Q: A glutamate on one of the target's strands offers a binder both its charge and its backbone. The target is a MoaF-like domain-containing protein from Ascovirus, and the binder is a nanobody.

Target sequence: MTSSIKYPLKSATIQYSTDTFFNLKRVNFNHITINGFCNGKAYTETVQFSYKAISESVFMLWWYEYKTARTVTSVHDITNKRSYVNIFDRNSSVLYHLEGRIDEMDVSYEN

Starting nanobody: EVQLVESGGGVVQPGGSLRLSCVASRIIDNSDMMAWYRQTPGNQRDWLATIVGRRTRYYADSVKGRFTVSRDNAKNTVYLQMNSLRPEDTALYYCRDETNDYWGQGTLVTVSS

The predicted pose of the binder on its target:
Amino acid sequence: MTSSIKYPLKSATIQYSTDTFFNLKRVNFNHITINGFCNGKAYTETVQFSYKAISESVFMLWWYEYKTARTVTSVHDITNKRSYVNIFDRNSSVLYHLEGRIDEMDVSYEN
Amino acid sequence: EVQLVESGGGVVQPGGSLRLSCVASRIIDNSDMMAWYRQTPGNQRDWLATIVGRRTRYYADSVKGRFTVSRDNAKNTVYLQMNSLRPEDTALYYCRDETNDYWGQGTLVTVSS
């Protein structure tokens, strides 16, 4: 009964640089809404995501963003309040690696 | 359709303070990303500050330490407290609903010696 570890956050706010930050809000078990600010531009998109628990407090998440044509793989270290993200931008063929701070999080109550 | 109405602009001496308000026509909650921008004639709008989540605030380097963004969700209102104002802060100040991509019409701030 305790062998299944679920991704615990209902929402997270993550900063990668002064002008690059994101709010992720869980919509349901496999969808998140992304509100992002990057390069002076705001973005909003709801995506289907997947995740895997690496440990009780470390989760790998991944999704595709259709509006931006980006493949995203993100690691959330809940205990240390860190995020590590790889973004492949299909239009530019550039792979981005960003490391950031989880500045705010809301935990889902279990069911 | 979302409407945003800014107020609180005016004329102030250098070193002075102003508080801007932005009232939204929709319910704002903690997932909404709300921001302040400013514009001088002939230039693009510059990002200043963003509030998102319960308490998270992000600032452009040019205003960090002088400006504070805040929100009162019960009043559907976002604020910009501007302290230690300088002549270069003279601009039209805009509120933006980043989540829904709506702009206010702006409120003018003039800092003159």

Where do they meet?

A: The structures and binding effects here are computed predictions, not measurements. Numbering runs sequentially along each chain, without an antibody scheme. That glutamate is the target's E104, flanked by D103 and D106, and binder residues 54 to 56 in CDR2 hydrogen-bond to it through the backbone. Nearby, the binder's M33, W47, T50 and Y58 gather around the target's F21.

Q: Each trial changes the parent, meaning the best design so far. What does R54H/Y58E do in CDR2?

A: Predicted affinity falls sharply, and no reliable pose emerges. In the parent, R54 forms salt bridges with the target's E104 and D106, while Y58 lies against T13, Q15 and F21 and hydrogen-bonds to D103. The swaps remove a positive charge and replace a ring with an acid beside an acidic patch. Either could be responsible.

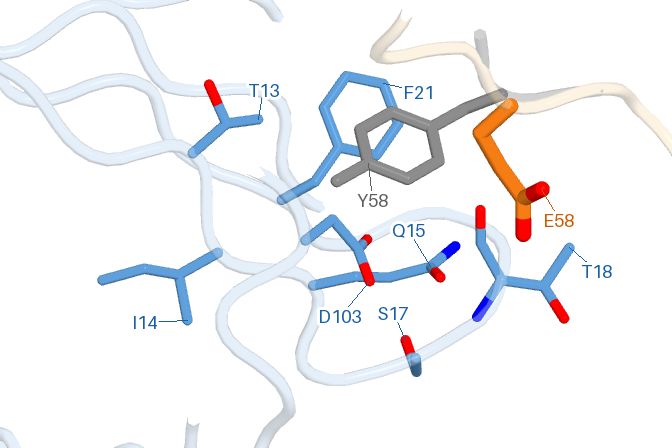
Y58E, laid onto the parent's pose near target T13, Q15, F21 and D103, with the old side chain gray, the new one orange and target residues blue. Dashes in these pictures mark polar contacts in a single prediction; the text follows the consensus of the predictions, so the two can differ.

Q: And R54I alone?

A: It is predicted to impair binding severely, leaving the pose uncertain. Isoleucine is short, branched and uncharged, so it cannot replace arginine's pairing with the target's E104 and D106.

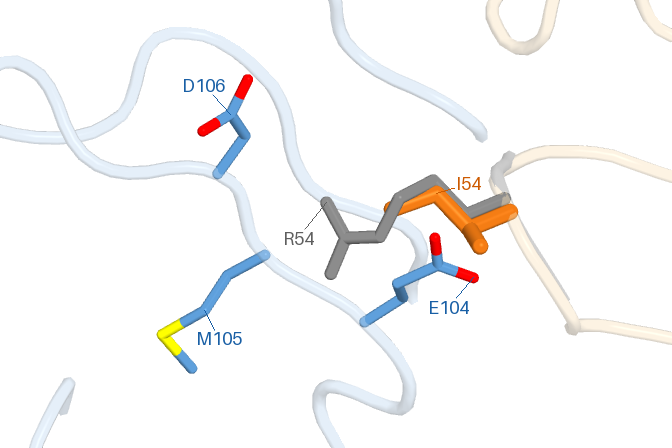
R54I beside target E104, M105 and D106.

Q: What about G53P, next door?

A: Predicted affinity drops steeply, with no dependable pose. G53 only grazes the target's T13 and E104, so lost contacts explain little. Proline restricts the backbone and may distort the CDR2 turn that meets E104.

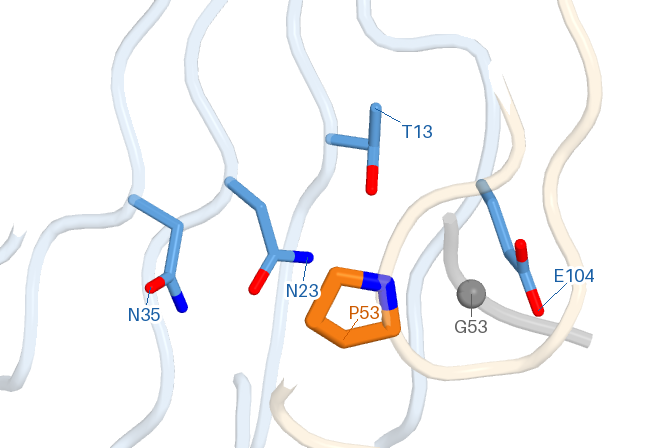
G53P among target T13, N23, N35 and E104.

Q: How does T56A/T99V, in CDR2 and CDR3, fare?

A: Predicted affinity rises, and this becomes the parent. A56 gives up threonine's side-chain hydrogen bond to the target's E104, but keeps the backbone bond and rests against T13 and E104. T99 lay against N35 and made a backbone hydrogen bond to T44, whereas V99 only brushes them. R54 also loses its salt bridge to E104. These mostly weakened contacts don't explain the gain, and neither swap can be credited alone.

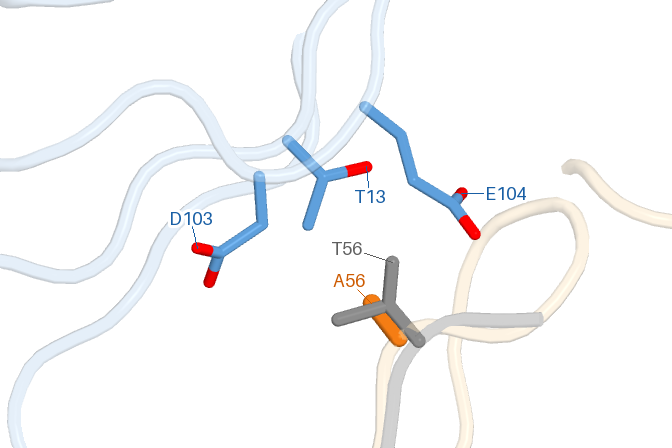
T56A beside target T13, D103 and E104.

Q: What happens with M33T/A56S?

A: The pair is predicted to impair binding greatly, and the pose is unresolved. M33, in CDR1, lies across the target's F21, N35 and G36, which a shorter threonine may not reach. Serine adds a hydroxyl where A56 meets T13 and E104, and its share of the loss is unknown.

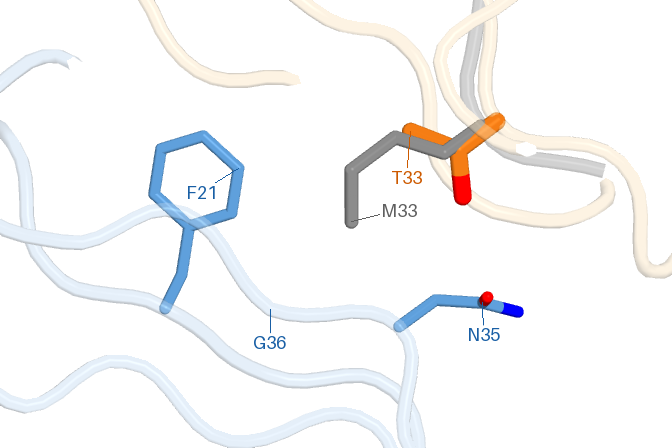
M33T, laid onto the parent's pose near target F21, N35 and G36.

Q: And S31D/E98W, in CDR1 and CDR3?

A: Predicted affinity falls a long way, without a trustworthy pose. S31 touches the target's K25 and makes a backbone hydrogen bond to N35, while E98 sits against A42. Aspartate might seem to suit the lysine, but any benefit is hidden. Tryptophan may be too bulky near A42, though the pairing leaves that open.

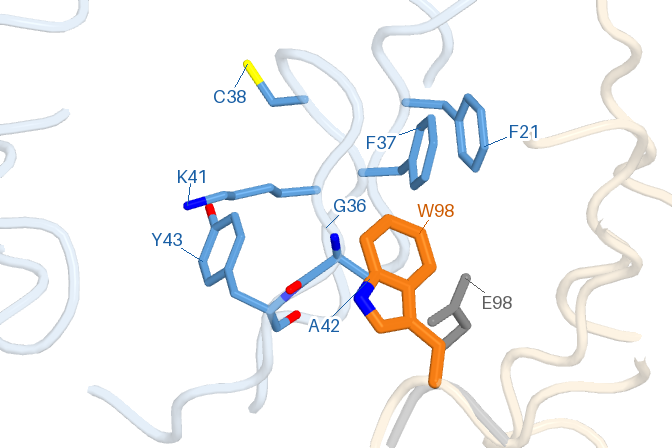
E98W, laid onto the parent's pose near target F37, K41, A42 and Y43.

Q: What does G53Y do?

A: Predicted affinity is about unchanged, so the parent stays. Where glycine hardly met the target, tyrosine reaches S11, N23, K25 and E104 and hydrogen-bonds to D106. The binder's D32 gains a salt bridge to K25 and V52 gains contact with T13 and F21, while S31 loses K25. The added contacts bring no net advantage, but the room for a ring suggests that proline's problem was backbone shape.

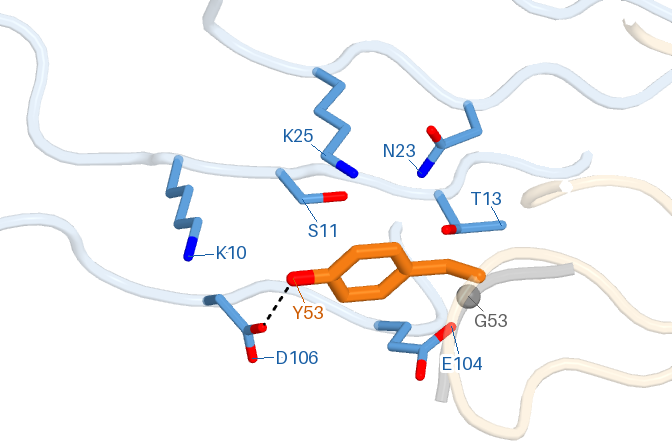
G53Y among target S11, N23, K25, E104 and D106.

Q: What about A56N?

A: Predicted affinity falls heavily, and no clear pose remains. A56 fits against the target's T13 and E104 while its backbone bonds to E104. The starting threonine was accommodated, so asparagine's longer reach and polar amide may be what disturbs this close approach.

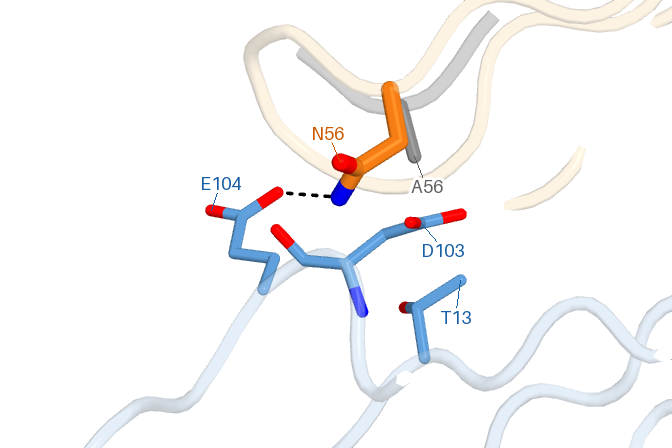
A56N beside target T13, D103 and E104.

Q: How about R55D/A56P?

A: This is predicted to impair binding badly. D55 keeps arginine's backbone hydrogen bond to the target's E104, but brings a negative charge close to it. P56 touches T13, D103 and E104, yet loses alanine's backbone bond, as expected of a residue with no amide hydrogen. Repulsion and the missing bond could both contribute.

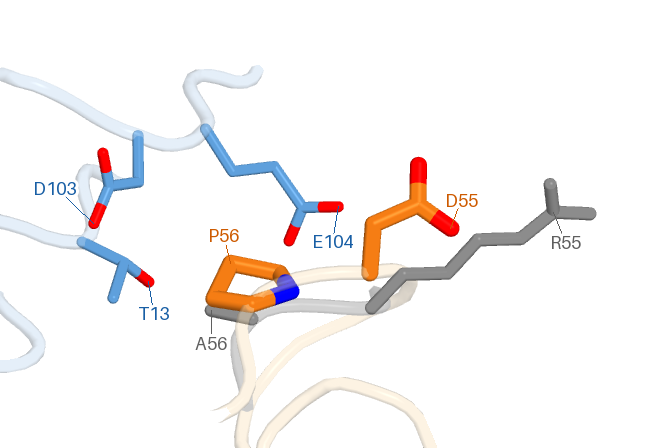
R55D and A56P beside target T13, D103 and E104.

Q: And A56T/V99D?

A: Predicted affinity falls far below the parent's, and the pose is uncertain. Alanine's place against the target's T13 and E104 goes back to threonine, which the starting design tolerated. That casts suspicion on D99, a charge where valine lightly touched the uncharged N35 and T44, but the swap is not tested alone.

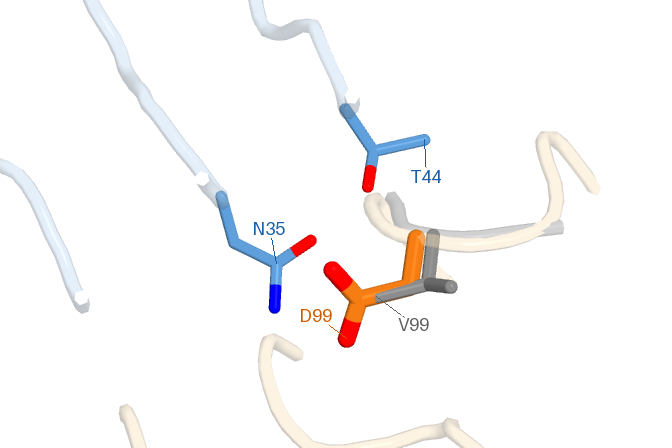
V99D, laid onto the parent's pose near target N35 and T44.

Q: What does R55N do?

A: It is predicted to improve binding, and it joins the parent. Asparagine makes the same backbone hydrogen bond to the target's E104 as arginine, so this position evidently needs no positive charge. Elsewhere, the binder's M33 loses contact with F21. The contacts don't account for the gain, though asparagine often suits tight turns.

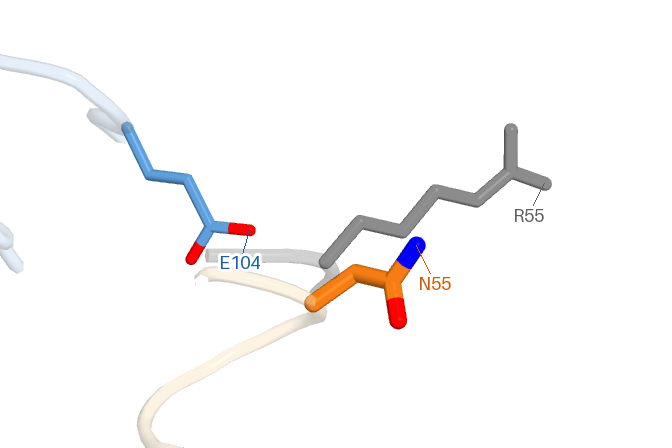
R55N beside target E104.

Q: What about D32N/D101E, in CDR1 and CDR3?

A: Predicted affinity rises, and both swaps are carried forward. D32 had no stable contact, whereas N32 hydrogen-bonds to the target's N23 and rests against N35. A neutral amide can donate and accept hydrogen bonds, which suits those asparagines. The binder's M33 gains F37, while S31 loses its contacts with K25 and N35. Residue 101 has no lasting target contact before or after, so N32 is the likelier contributor, though it is not isolated.

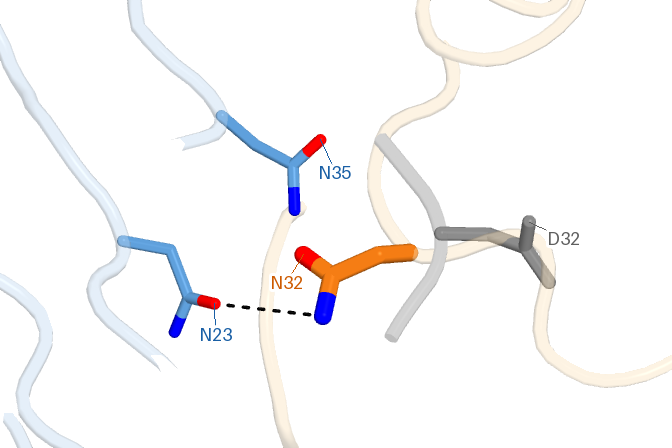
D32N beside target N23 and N35.

Q: And N32L/V52F?

A: These swaps are predicted to impair binding greatly. Leucine cannot make N32's hydrogen bond to the target's N23, and it also loses N35. In CDR2, F52 extends valine's contact with N23 to T13, F21 and F22, but M33 loses F37. The wider packing apparently fails to offset the losses, or the ring itself displaces its neighbors.

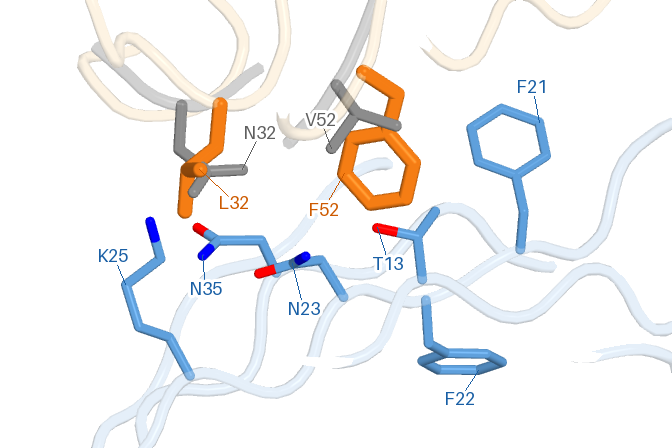
N32L and V52F among target T13, F21, F22, N23 and N35.

Q: How does V52R/R54H fare?

A: Predicted affinity plunges, with no settled pose. V52 fits against the target's N23, where a long, charged arginine may be awkward. R54 lies along E104 and forms a salt bridge with D106, which the shorter, mostly neutral histidine is unlikely to reproduce. Adding arginine at 52 does not rescue its removal from 54.

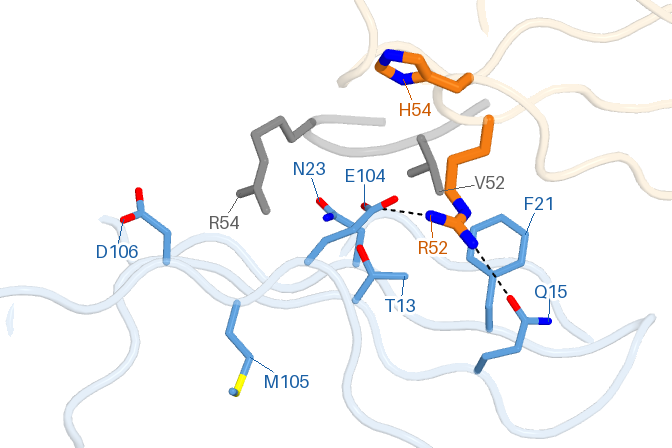
V52R and R54H near target F21, N23, E104 and D106.

Q: What happens with Y58G?

A: A large fall in affinity is predicted, and the pose becomes unreliable. Glycine removes both the ring covering the target's T13, Q15 and F21 and the hydroxyl that bonds to D103. This single swap suggests that Y58 is an anchor.

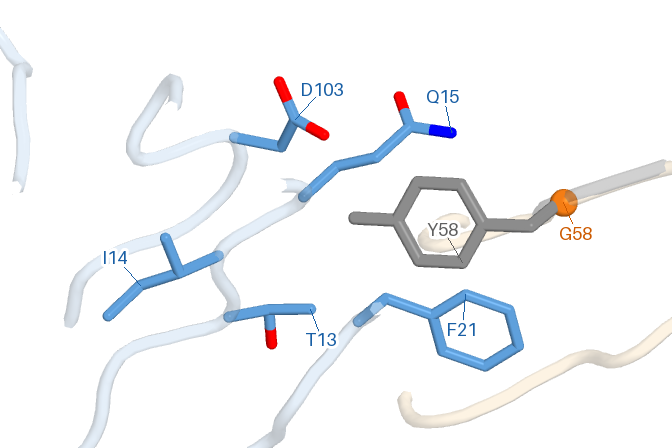
Y58G, laid onto the parent's pose near target T13, Q15, F21 and D103.

Q: And Y58F/Y59W?

A: Predicted affinity falls markedly. F58 keeps tyrosine's contacts with the target's T13, Q15 and F21, but loses D103 and the hydrogen bond to it. Residue 59 only skims T18, with either ring. The binder's N32 also loses its bond to N23, while S31 regains K25. The missing hydroxyl is a plausible cause, although W59 may contribute.

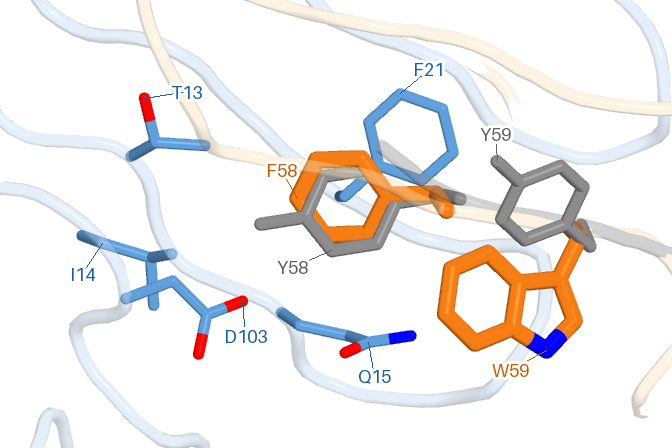
Y58F and Y59W near target T13, Q15, F21 and D103.

Q: What about R54Q?

A: It is predicted to impair binding severely. Glutamine keeps the backbone hydrogen bond to the target's E104, but loses arginine's packing there and the salt bridge to D106. The binder's A56 also loses its bond and packing with E104, and M33 loses F37. Arginine's charge and reach seem to help seat the whole loop.

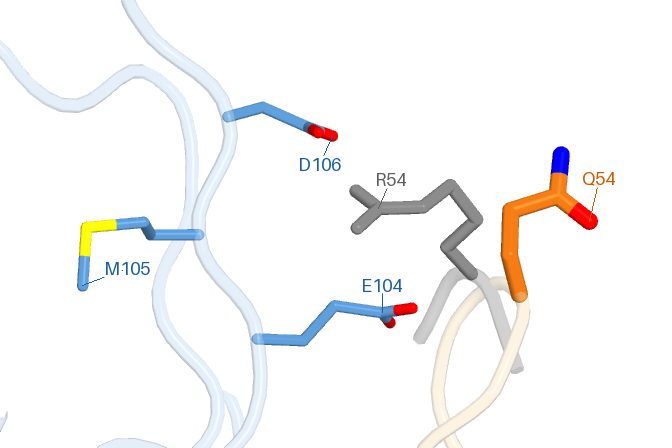
R54Q beside target E104, M105 and D106.

Q: Which design comes out best overall?

A: The one carrying D32N/R55N/T56A/T99V/D101E. Its predicted affinity is far above the starting design's, and its interface is modelled with confidence.

Final nanobody: EVQLVESGGGVVQPGGSLRLSCVASRIIDNSNMMAWYRQTPGNQRDWLATIVGRNARYYADSVKGRFTVSRDNAKNTVYLQMNSLRPEDTALYYCRDEVNEYWGQGTLVTVSS

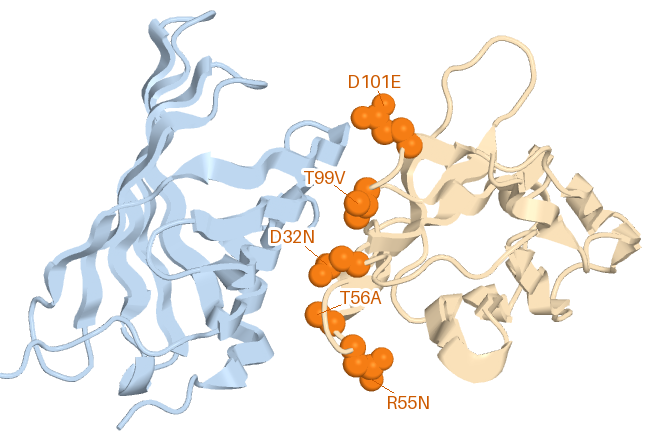
The whole final complex, with the target pale blue, the binder pale orange and side chains that differ from the start as orange spheres.

Q: What does this target want from a binder?

A: The predictions favor a CDR2 whose backbone at 54 to 56 hydrogen-bonds to the target's E104. They favor arginine at 54 to reach D106, neutral asparagine at 55, and a compact residue such as alanine at 56. Tyrosine at 58 supplies both a ring for T13, Q15 and F21 and a hydroxyl for D103.

Alongside that, the favored design covers the target's F21 with the binder's M33, W47 and T50, with M33 and W47 also reaching F37. The binder's N32 offers an amide to N23 and N35, V52 fits against N23, and E98 rests on A42.

The predictions disfavor replacing R54, stripping Y58, or putting proline at 53 or asparagine at 56. Less certainly, because they come from paired swaps, they argue against acids at 55, 58 or 99, proline at 56, a shorter residue at 33, leucine at 32, and bulk at 52 or 98. Extra contacts alone, as with tyrosine at 53, need not raise predicted affinity.